Client: The target is an HTH hxlR-type domain-containing protein from Actinomycetes. What is its site like?

Target sequence: MLRQDWSDHPCPIARSLDVVGDPWVLLVLREALLGTTRFEKFRVILEVADNVLSRRLAKMVDAGLLRRSQYRGRQRTHDEYVITDAGADLLPVLDALAQWGERYTQAPVRHMEMSIAHRDRDHTSTSATVCSACGEPLTATDRIYQRQWAGSGS

Starting minibinder: SSEVLREIGRVFANAPESEELEDILDDVISAVRDGEADEAIQTLRDQGEVLKEIGFNQNAPALVERAIREASLEEVAEAIARGIYLAPLQ

Modelled complex:
């Protein structure tokens, strides 16, 4: 029988994979770290069906990666999903994946590049935990995850 | 109908970055998806002064009204959402 549930596994990597071992979870988390909170924005960026996204967001809330809250437009109530401290602590994992993918996979001509800005500074860091430009520790509140498009189609 | 959907995409992709605009347009998208086309159009009309102050295209209510007549509600909602949220990232 193939193992389908690792929530009680003795290995902490396996328990982490029980939470984040779905590619949609990591991609939603990437967008949340980039500042996306609104369901429609997640949906169009990720090109995912409504029900698939809704189930993934609910799972991430249950796992404590996102917090669901409501906001009111002019007439209607909407959900938004805000990253938690636990979710934000996964940025170093996403950064390692991005660096590995950039080094060991073939990018299309037009592709994303991810970077970490040091909040209120004029530089970026190649490390999520210690700023490579100035040597200061980076906490979740000190780092701003960013995306740039590269390989211009101009 | 594909002409009007392309126009929706262009108008909404050129929308200024504004949380206030996103609040209005999430209402519009939600109302269109729920089949409440009259509510969606009325929301845009009621917010006309706010949209003007933000610098958003003042023909948007008429354009959405035309799009709802000429295309499916799902297509209209999708064109609005992609214009606002996807196009600025590309």
């Amino acid at each position: 029988m193939l193992r389908q549930d690792w929530s009680d596994h003795p290995c902490p990597i396996a328990r982490s994979l029980d939470v984040v071992g779905d590619p949609w979870v990591l991609l939603v988390l990437r967008e949340a770290l980039l500042g996306t909170t609104r369901f429609e924005k997640f949906r169009v960026i990720l090109e995912v069906a409504d029900n698939v996204l809704s189930r993934r967001l609910a799972k991430m809330v249950d796992a404590g990666l996102l917090r669901r809250s409501q906001y009111r437009g002019r007439q209607r109530t909407h959900d938004e999903y805000v990253i938690t401290d636990a979710g934000a602590d996964l940025l170093p994992v996403l950064d390692a994946l991005a660096q590995w993918g950039e080094r060991y996979t073939q990018a299309p001509v037009r592709h994303m590049e991810m970077s970490i800005a040091h909040r209120d500074r004029d530089h970026t860091s190649t490390s999520a935990t210690v700023c490579s430009a100035c040597g200061e520790p980076l906490t979740a509140t000190d780092r701003i995850y960013q995306r740039q498009w590269a390989g211009s189609g101009s | 109908s594909s002409e009007v959907l392309r126009e929706i995409g262009r108008v909404f992709a050129n929308a200024p970055e504004s949380e206030e605009l996103e609040d209005i347009l999430d209402d519009v998208i939600s109302a269109v998806r729920d089949g409440e086309a009259d509510e969606a159009i009325q929301t845009l009309r009621d917010q006309g002064e706010v949209l003007k102050e933000i610098g958003f295209n003042q023909n948007a209510p008429a354009l959405v009204e035309r799009a709802i007549r000429e295309a499916s509600l799902e297509e209209v909602a999708e064109a609005i959402a992609r214009g606002i949220y996807l196009a600025p990232l590309q």

Consultant: It has an arginine-rich region, with Arg38 and a loop running from Gly73 to Arg76, and a helical surface bearing Glu40, Lys41, Val44 and Ile45. The binder's acidic helix 2 faces the former, and its helix 5 the latter. All structures and binding effects here are predicted by computation, and none is measured.

Client: The first step changes binder Ala31 to Asp and Leu89 to Tyr. What happens?

Consultant: Ala31 grazes target Arg76, while Leu89 touches target Ile45 and has a backbone hydrogen bond with Trp149. Predicted affinity falls, so the starting design remains the incumbent, the best so far. Tyr89 reaches more of the target and Asp31 pairs with Arg76, but binder Ser30 and Glu39 lose their polar links to that arginine. Competition for it may be the cost, though neither substitution is isolated.

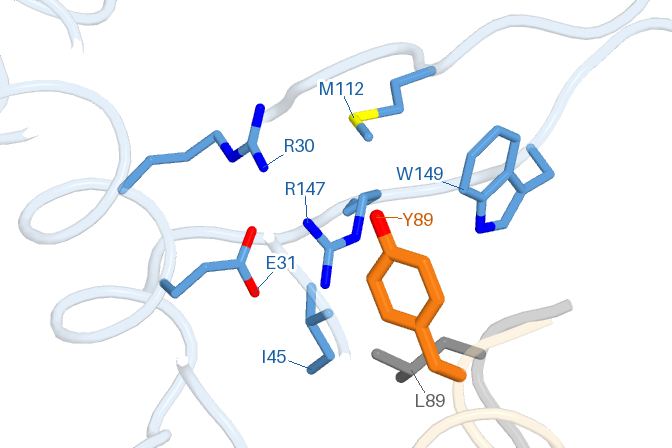
Leu89 to Tyr near target Ile45, Met112, Arg147 and Trp149, with the old side chain gray, the new one orange and target residues blue. These views use one predicted model apiece and draw its polar contacts as dashes; the description keeps to bonds found in a majority of the models.

Client: What about Ile24 to Leu with Ala81 to Tyr?

Consultant: Ile24 rests against target Arg74, and Ala81 only skims target Glu40, Arg43 and Val44. Predicted affinity rises sharply, and both substitutions enter the incumbent. Tyr81 lies against Glu40 and Val44, while Leu24 has no steady contact in this model. The ring plausibly fills space that alanine leaves empty, but the gain belongs to the pair.

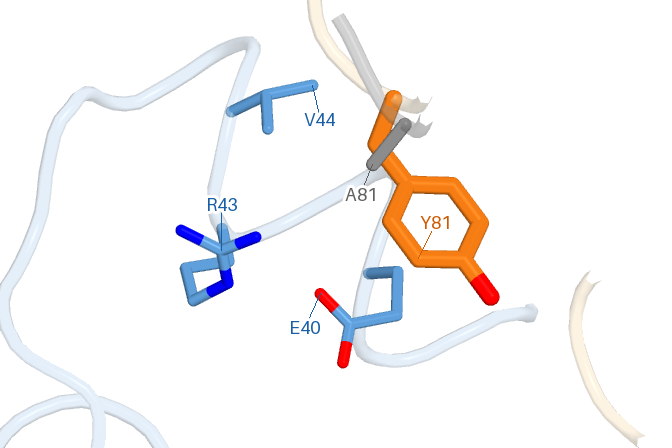
Ala81 to Tyr beside target Glu40, Arg43 and Val44.

Client: And Asp34 to Gln with Tyr85 to Lys?

Consultant: Asp34 forms a salt bridge with target Arg76, and Tyr85 covers target Glu40, Lys41 and Val44. The step is computed to be strongly unfavorable and is dropped. No reliable bound arrangement emerges, so contacts cannot explain it. Both substitutions make the binder more positive, which may suit this basic site poorly.

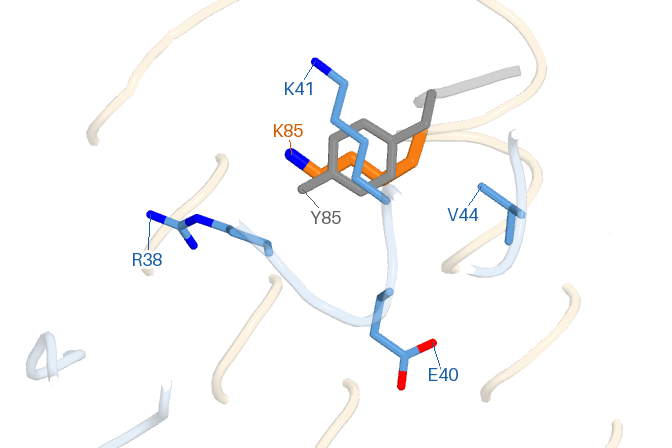
Tyr85 to Lys, overlaid on the incumbent's pose, near target Glu40, Lys41 and Val44.

Client: How does Asp34 to Trp fare alone?

Consultant: It replaces the same partner of target Arg76. Predicted affinity decreases greatly, and Asp34 stays. The binder's placement is uncertain, but trading a charge pair for a bulky neutral ring is a likely cause.

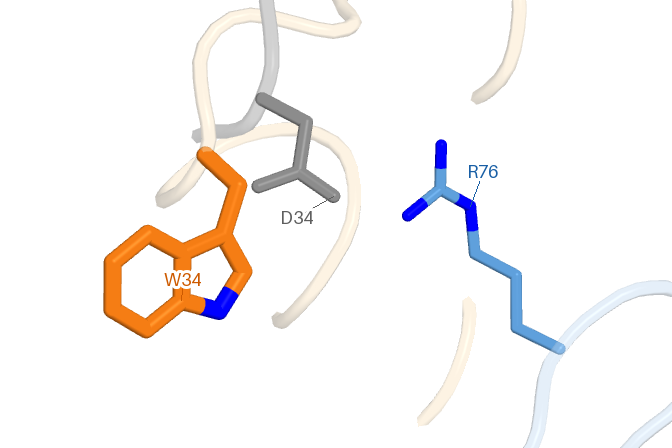
Asp34 to Trp, overlaid on the incumbent's pose, beside target Arg76.

Client: What does Arg33 to Phe do?

Consultant: Arg33 bridges to target Glu40, though it sits near the like charge of target Arg43. Predicted affinity falls steeply, so the arginine is kept. Phe33 finds no lasting contact, and binder Tyr85 loses target Val44. Despite new salt bridges elsewhere, the pairing with Glu40 seems worth more than any relief from repulsion.

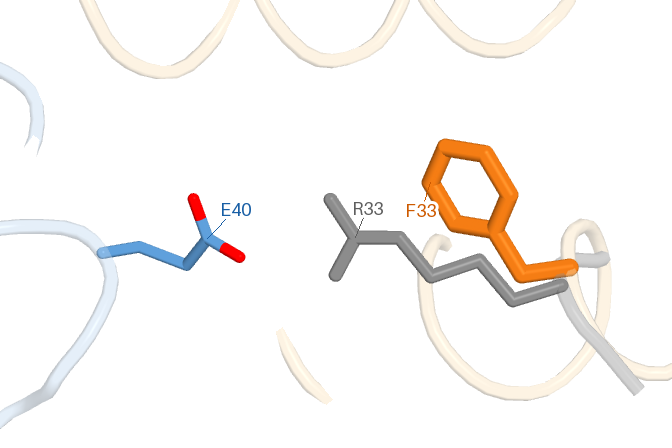
Arg33 to Phe beside target Glu40.

Client: Then Asp23 to His with Tyr85 to Leu?

Consultant: Asp23 pairs with target Arg38 and touches Gly73, while Tyr85 spans target Glu40, Lys41 and Val44. This is computed to be very unfavorable, and neither is retained. His23 touches target Tyr71 instead, and Leu85 keeps only Val44. Binder Glu19 also loses its bridge to Arg38. Poorer charge pairing, reduced packing or both could be responsible.

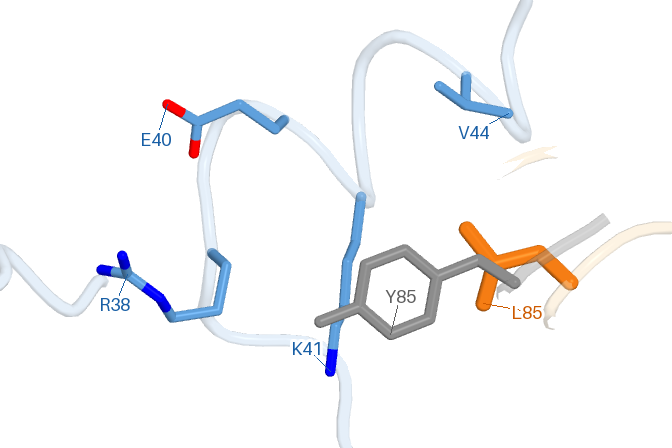
Tyr85 to Leu near target Arg38, Glu40, Lys41 and Val44.

Client: What follows from Asp27 to Gln?

Consultant: Asp27 nestles in the target loop, hydrogen bonding to the backbone of Arg74, Gln75 and Arg76, and to His78. There is a large decrease in predicted affinity, with no dependable pose, and the incumbent stands. Backbone NH groups often cradle a carboxylate, and a longer, neutral amide probably makes a poor replacement.

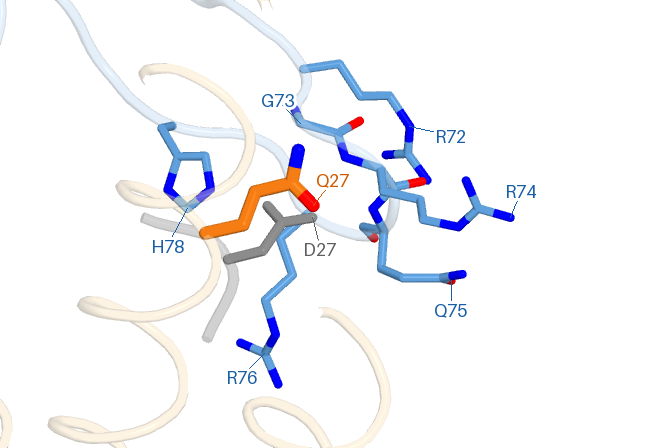
Asp27 to Gln, overlaid on the incumbent's pose, by target Arg74, Gln75, Arg76 and His78.

Client: And Pro88 to Asp?

Consultant: Pro88, near the end of helix 5, has no consistent target contact. Predicted affinity increases, and Asp88 joins the incumbent. It makes a backbone hydrogen bond with target Arg110 and leans on Trp149, while binder Leu89 trades packing against target Ile45 for Trp149. No salt bridge appears, so the benefit may come from releasing proline's constraint on the backbone.

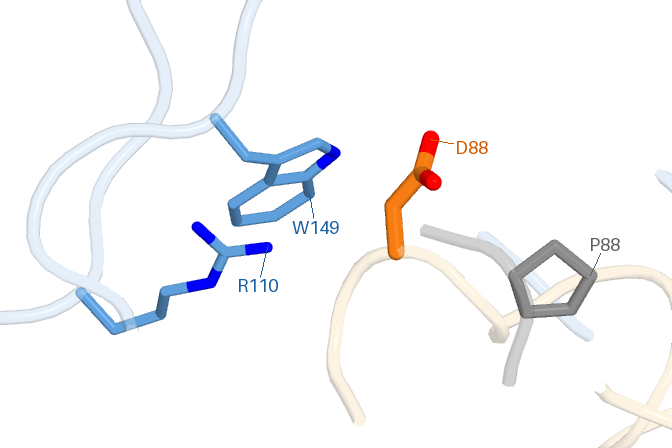
Pro88 to Asp beside target Arg110 and Trp149.

Client: How about Ser30 to Tyr?

Consultant: Ser30 hydrogen bonds to target Arg76. Predicted affinity falls a long way, so serine remains. Tyr30 bonds to target Glu40 and touches His78, but the Arg76 bond is gone, as is binder Asp27's bond to that residue's backbone. The large ring probably disturbs the neighboring fit to the loop.

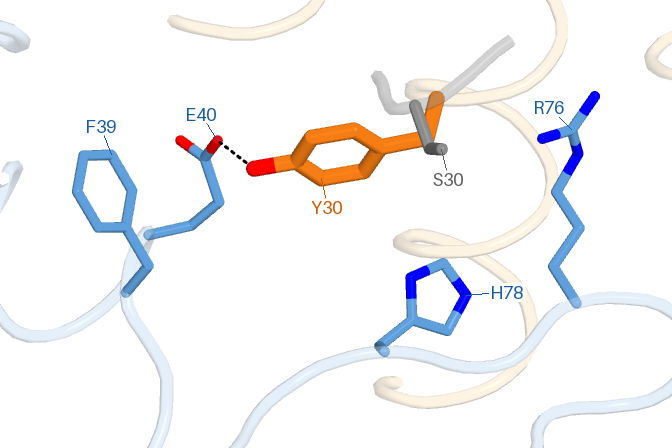
Ser30 to Tyr among target Phe39, Glu40, Arg76 and His78.

Client: What of Ser30 to Asp with Tyr81 to Ala?

Consultant: Ser30 has that Arg76 bond, and Tyr81 covers target Glu40 and Val44. The pair is computed to be highly unfavorable and is discarded. Asp30 bonds to target His78 but lies near the negative Glu40, Ala81 hardly reaches the target, and binder Asp88 loses its bond to target Arg110. Repulsion and lost packing may both contribute.

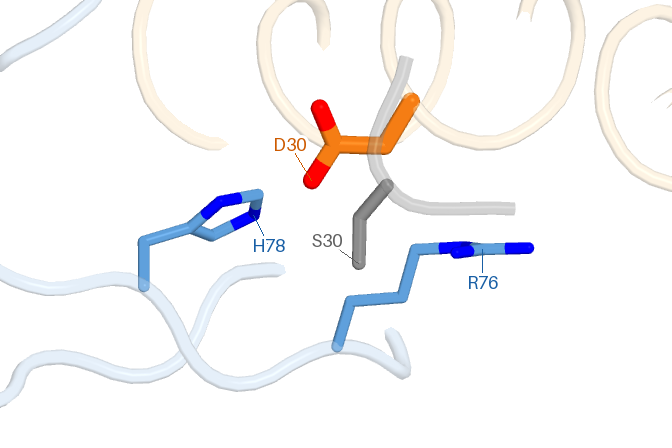
Ser30 to Asp near target Arg76 and His78.

Client: What happens with Asp46 to Trp?

Consultant: Asp46, on helix 3, just brushes target Arg74. Predicted affinity is essentially unchanged, and the incumbent keeps Asp46. Trp46 settles against Arg74, while binder Leu24, which touches that arginine in the current incumbent, loses it. One contact may simply offset the other.

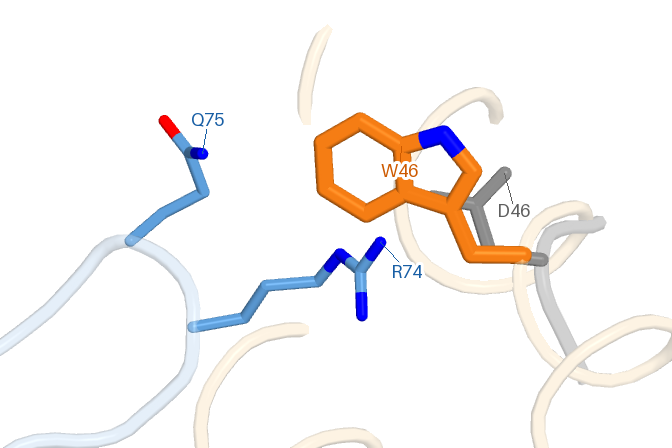
Asp46 to Trp near target Arg74 and Gln75.

Client: And Asp27 to His?

Consultant: Asp27 holds the target's loop backbone and His78. Predicted affinity decreases sharply, so this is set aside. The complex is too uncertain to read contacts from, but a mostly neutral ring presumably cannot accept hydrogen bonds as the compact carboxylate does.

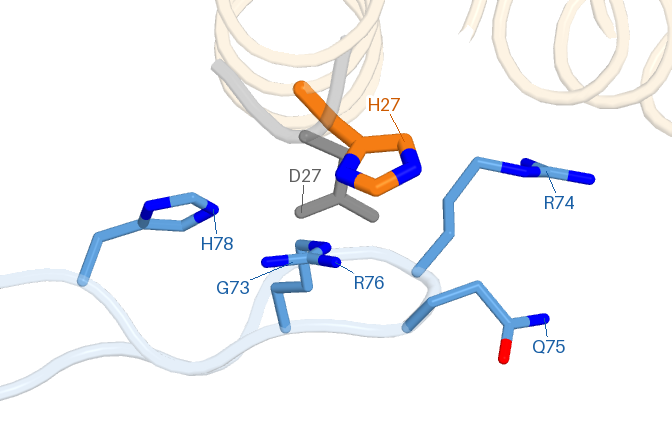
Asp27 to His, overlaid on the incumbent's pose, by target Gly73 through Arg76 and His78.

Client: How does Leu86 to Ile turn out?

Consultant: Leu86 contacts target Val44 and Ile45. The substitution is computed to be unfavorable, and leucine stays. Ile86 reaches only Val44, and binder Asp88's bond to target Arg110 disappears. Branching nearer the backbone probably fits this hydrophobic patch less well.

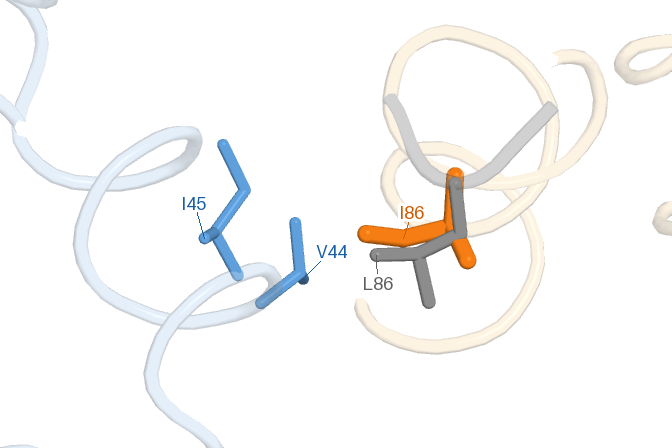
Leu86 to Ile beside target Val44 and Ile45.

Client: What about Asp27 to Glu?

Consultant: Asp27 sits against target Gly73 and Arg76 while bonding to the loop backbone and His78. Predicted affinity falls, though less than with Gln or His, and Asp27 is retained. Glu27 preserves those hydrogen bonds, but binder Asp23 and Asp26 lose their packing against target Gly73 and His78, respectively. The charge apparently sustains the network, while the extra length may displace its neighbors.

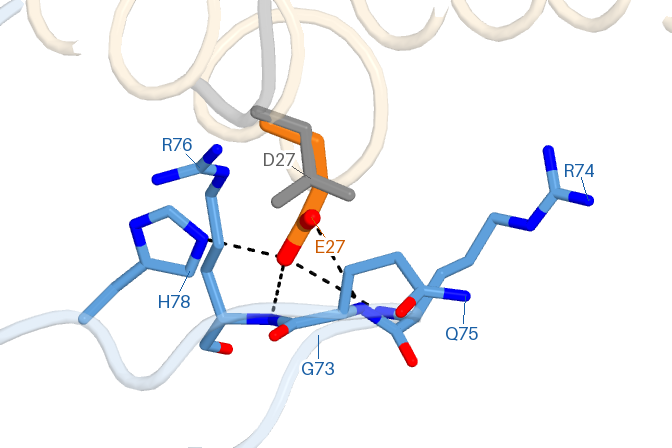
Asp27 to Glu by target Gly73 through Arg76 and His78.

Client: Then Asp26 to Arg?

Consultant: Asp26 pairs with target Arg38, hydrogen bonds to Tyr71 and touches His78. A large fall in predicted affinity leaves the incumbent in place. No trustworthy pose results, though a positive charge facing Arg38 would be expected to turn attraction into repulsion.

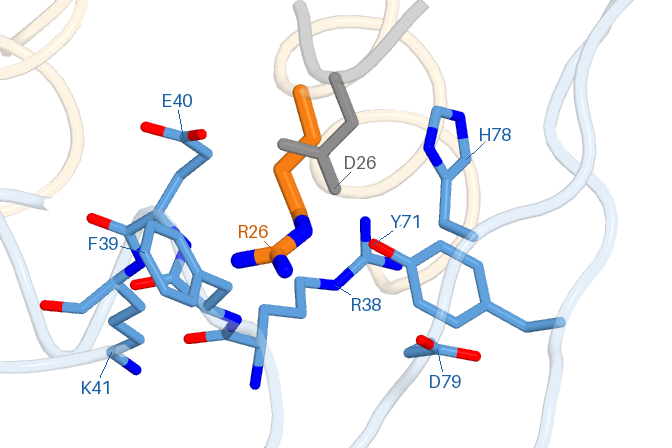
Asp26 to Arg, overlaid on the incumbent's pose, near target Arg38, Tyr71 and His78.

Client: And Ser30 to Glu with Tyr85 to Leu?

Consultant: Ser30 bonds to target Arg76, and Tyr85 now lies across target Lys41 and Val44. The step is computed to be strongly unfavorable and is not carried forward. Without a credible pose, contacts offer no explanation. Crowding at position 30 and loss of the ring at 85 both fit earlier steps, but cannot be separated.

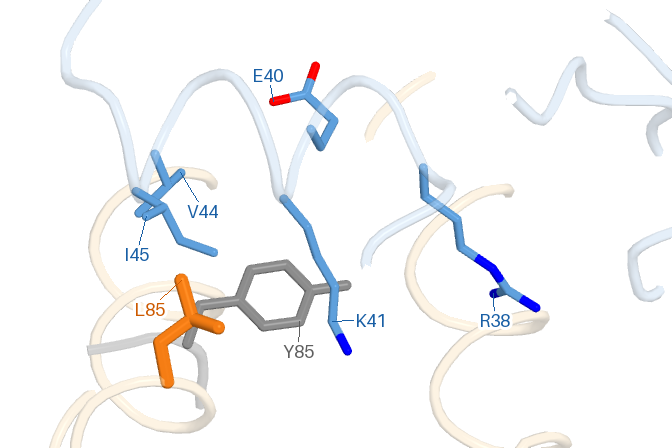
Tyr85 to Leu near target Glu40, Lys41, Val44 and Ile45.

Client: What does Glu39 to Asp do?

Consultant: Glu39 reaches from helix 3 to form a salt bridge with target Arg76. Predicted affinity decreases, so glutamate stays. Asp39 makes no stable contact, probably because it is too short. Binder Glu36 picks up Arg76, but binder Glu22 and Arg33 lose their bridges to target Arg38 and Asp50, respectively.

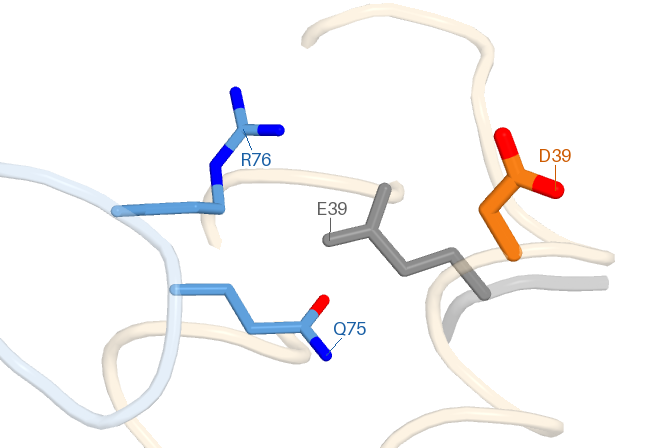
Glu39 to Asp near target Gln75 and Arg76.

Client: Which design is best overall?

Consultant: The one carrying Ile24 to Leu, Ala81 to Tyr and Pro88 to Asp. Its predicted affinity is far above the start's, and its interface is modelled with confidence.

Final sequence: SSEVLREIGRVFANAPESEELEDLLDDVISAVRDGEADEAIQTLRDQGEVLKEIGFNQNAPALVERAIREASLEEVAEAIYRGIYLADLQ

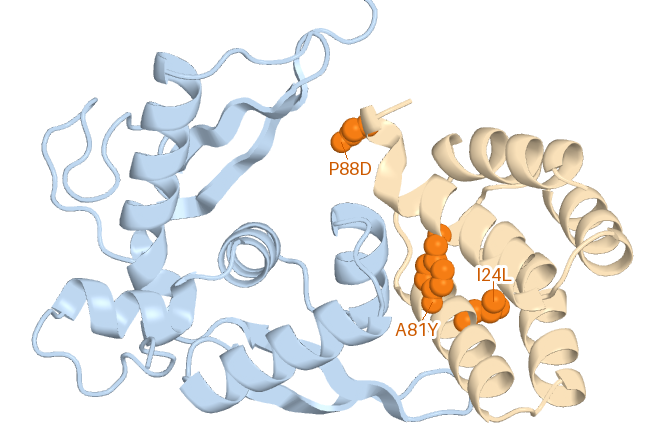
The whole final complex, with the target pale blue, the binder pale orange and side chains that differ from the start as orange spheres.

Client: So what does this target want from a binder?

Consultant: The predictions favor acids of particular lengths facing its basic region. Binder Asp27 fits the target's loop backbone, Asp26 joins Glu22 and Asp23 around target Arg38, and Asp34 and the longer Glu39 meet target Arg76. Nearby, they favor a small, polar Ser30, and a positive Arg33 for target Glu40 and Asp50.

On helix 5, they favor Tyr81, Tyr85 and Leu86 over the patch around target Val44, although the evidence for each tyrosine comes from paired substitutions. Asp is preferred to Pro at binder position 88, beside target Arg110 and Trp149.

They argue against neutralizing or reversing the central acids, adding bulk at position 30, and assuming that similar side chains are interchangeable. Extra contacts offer little when they cost existing ones.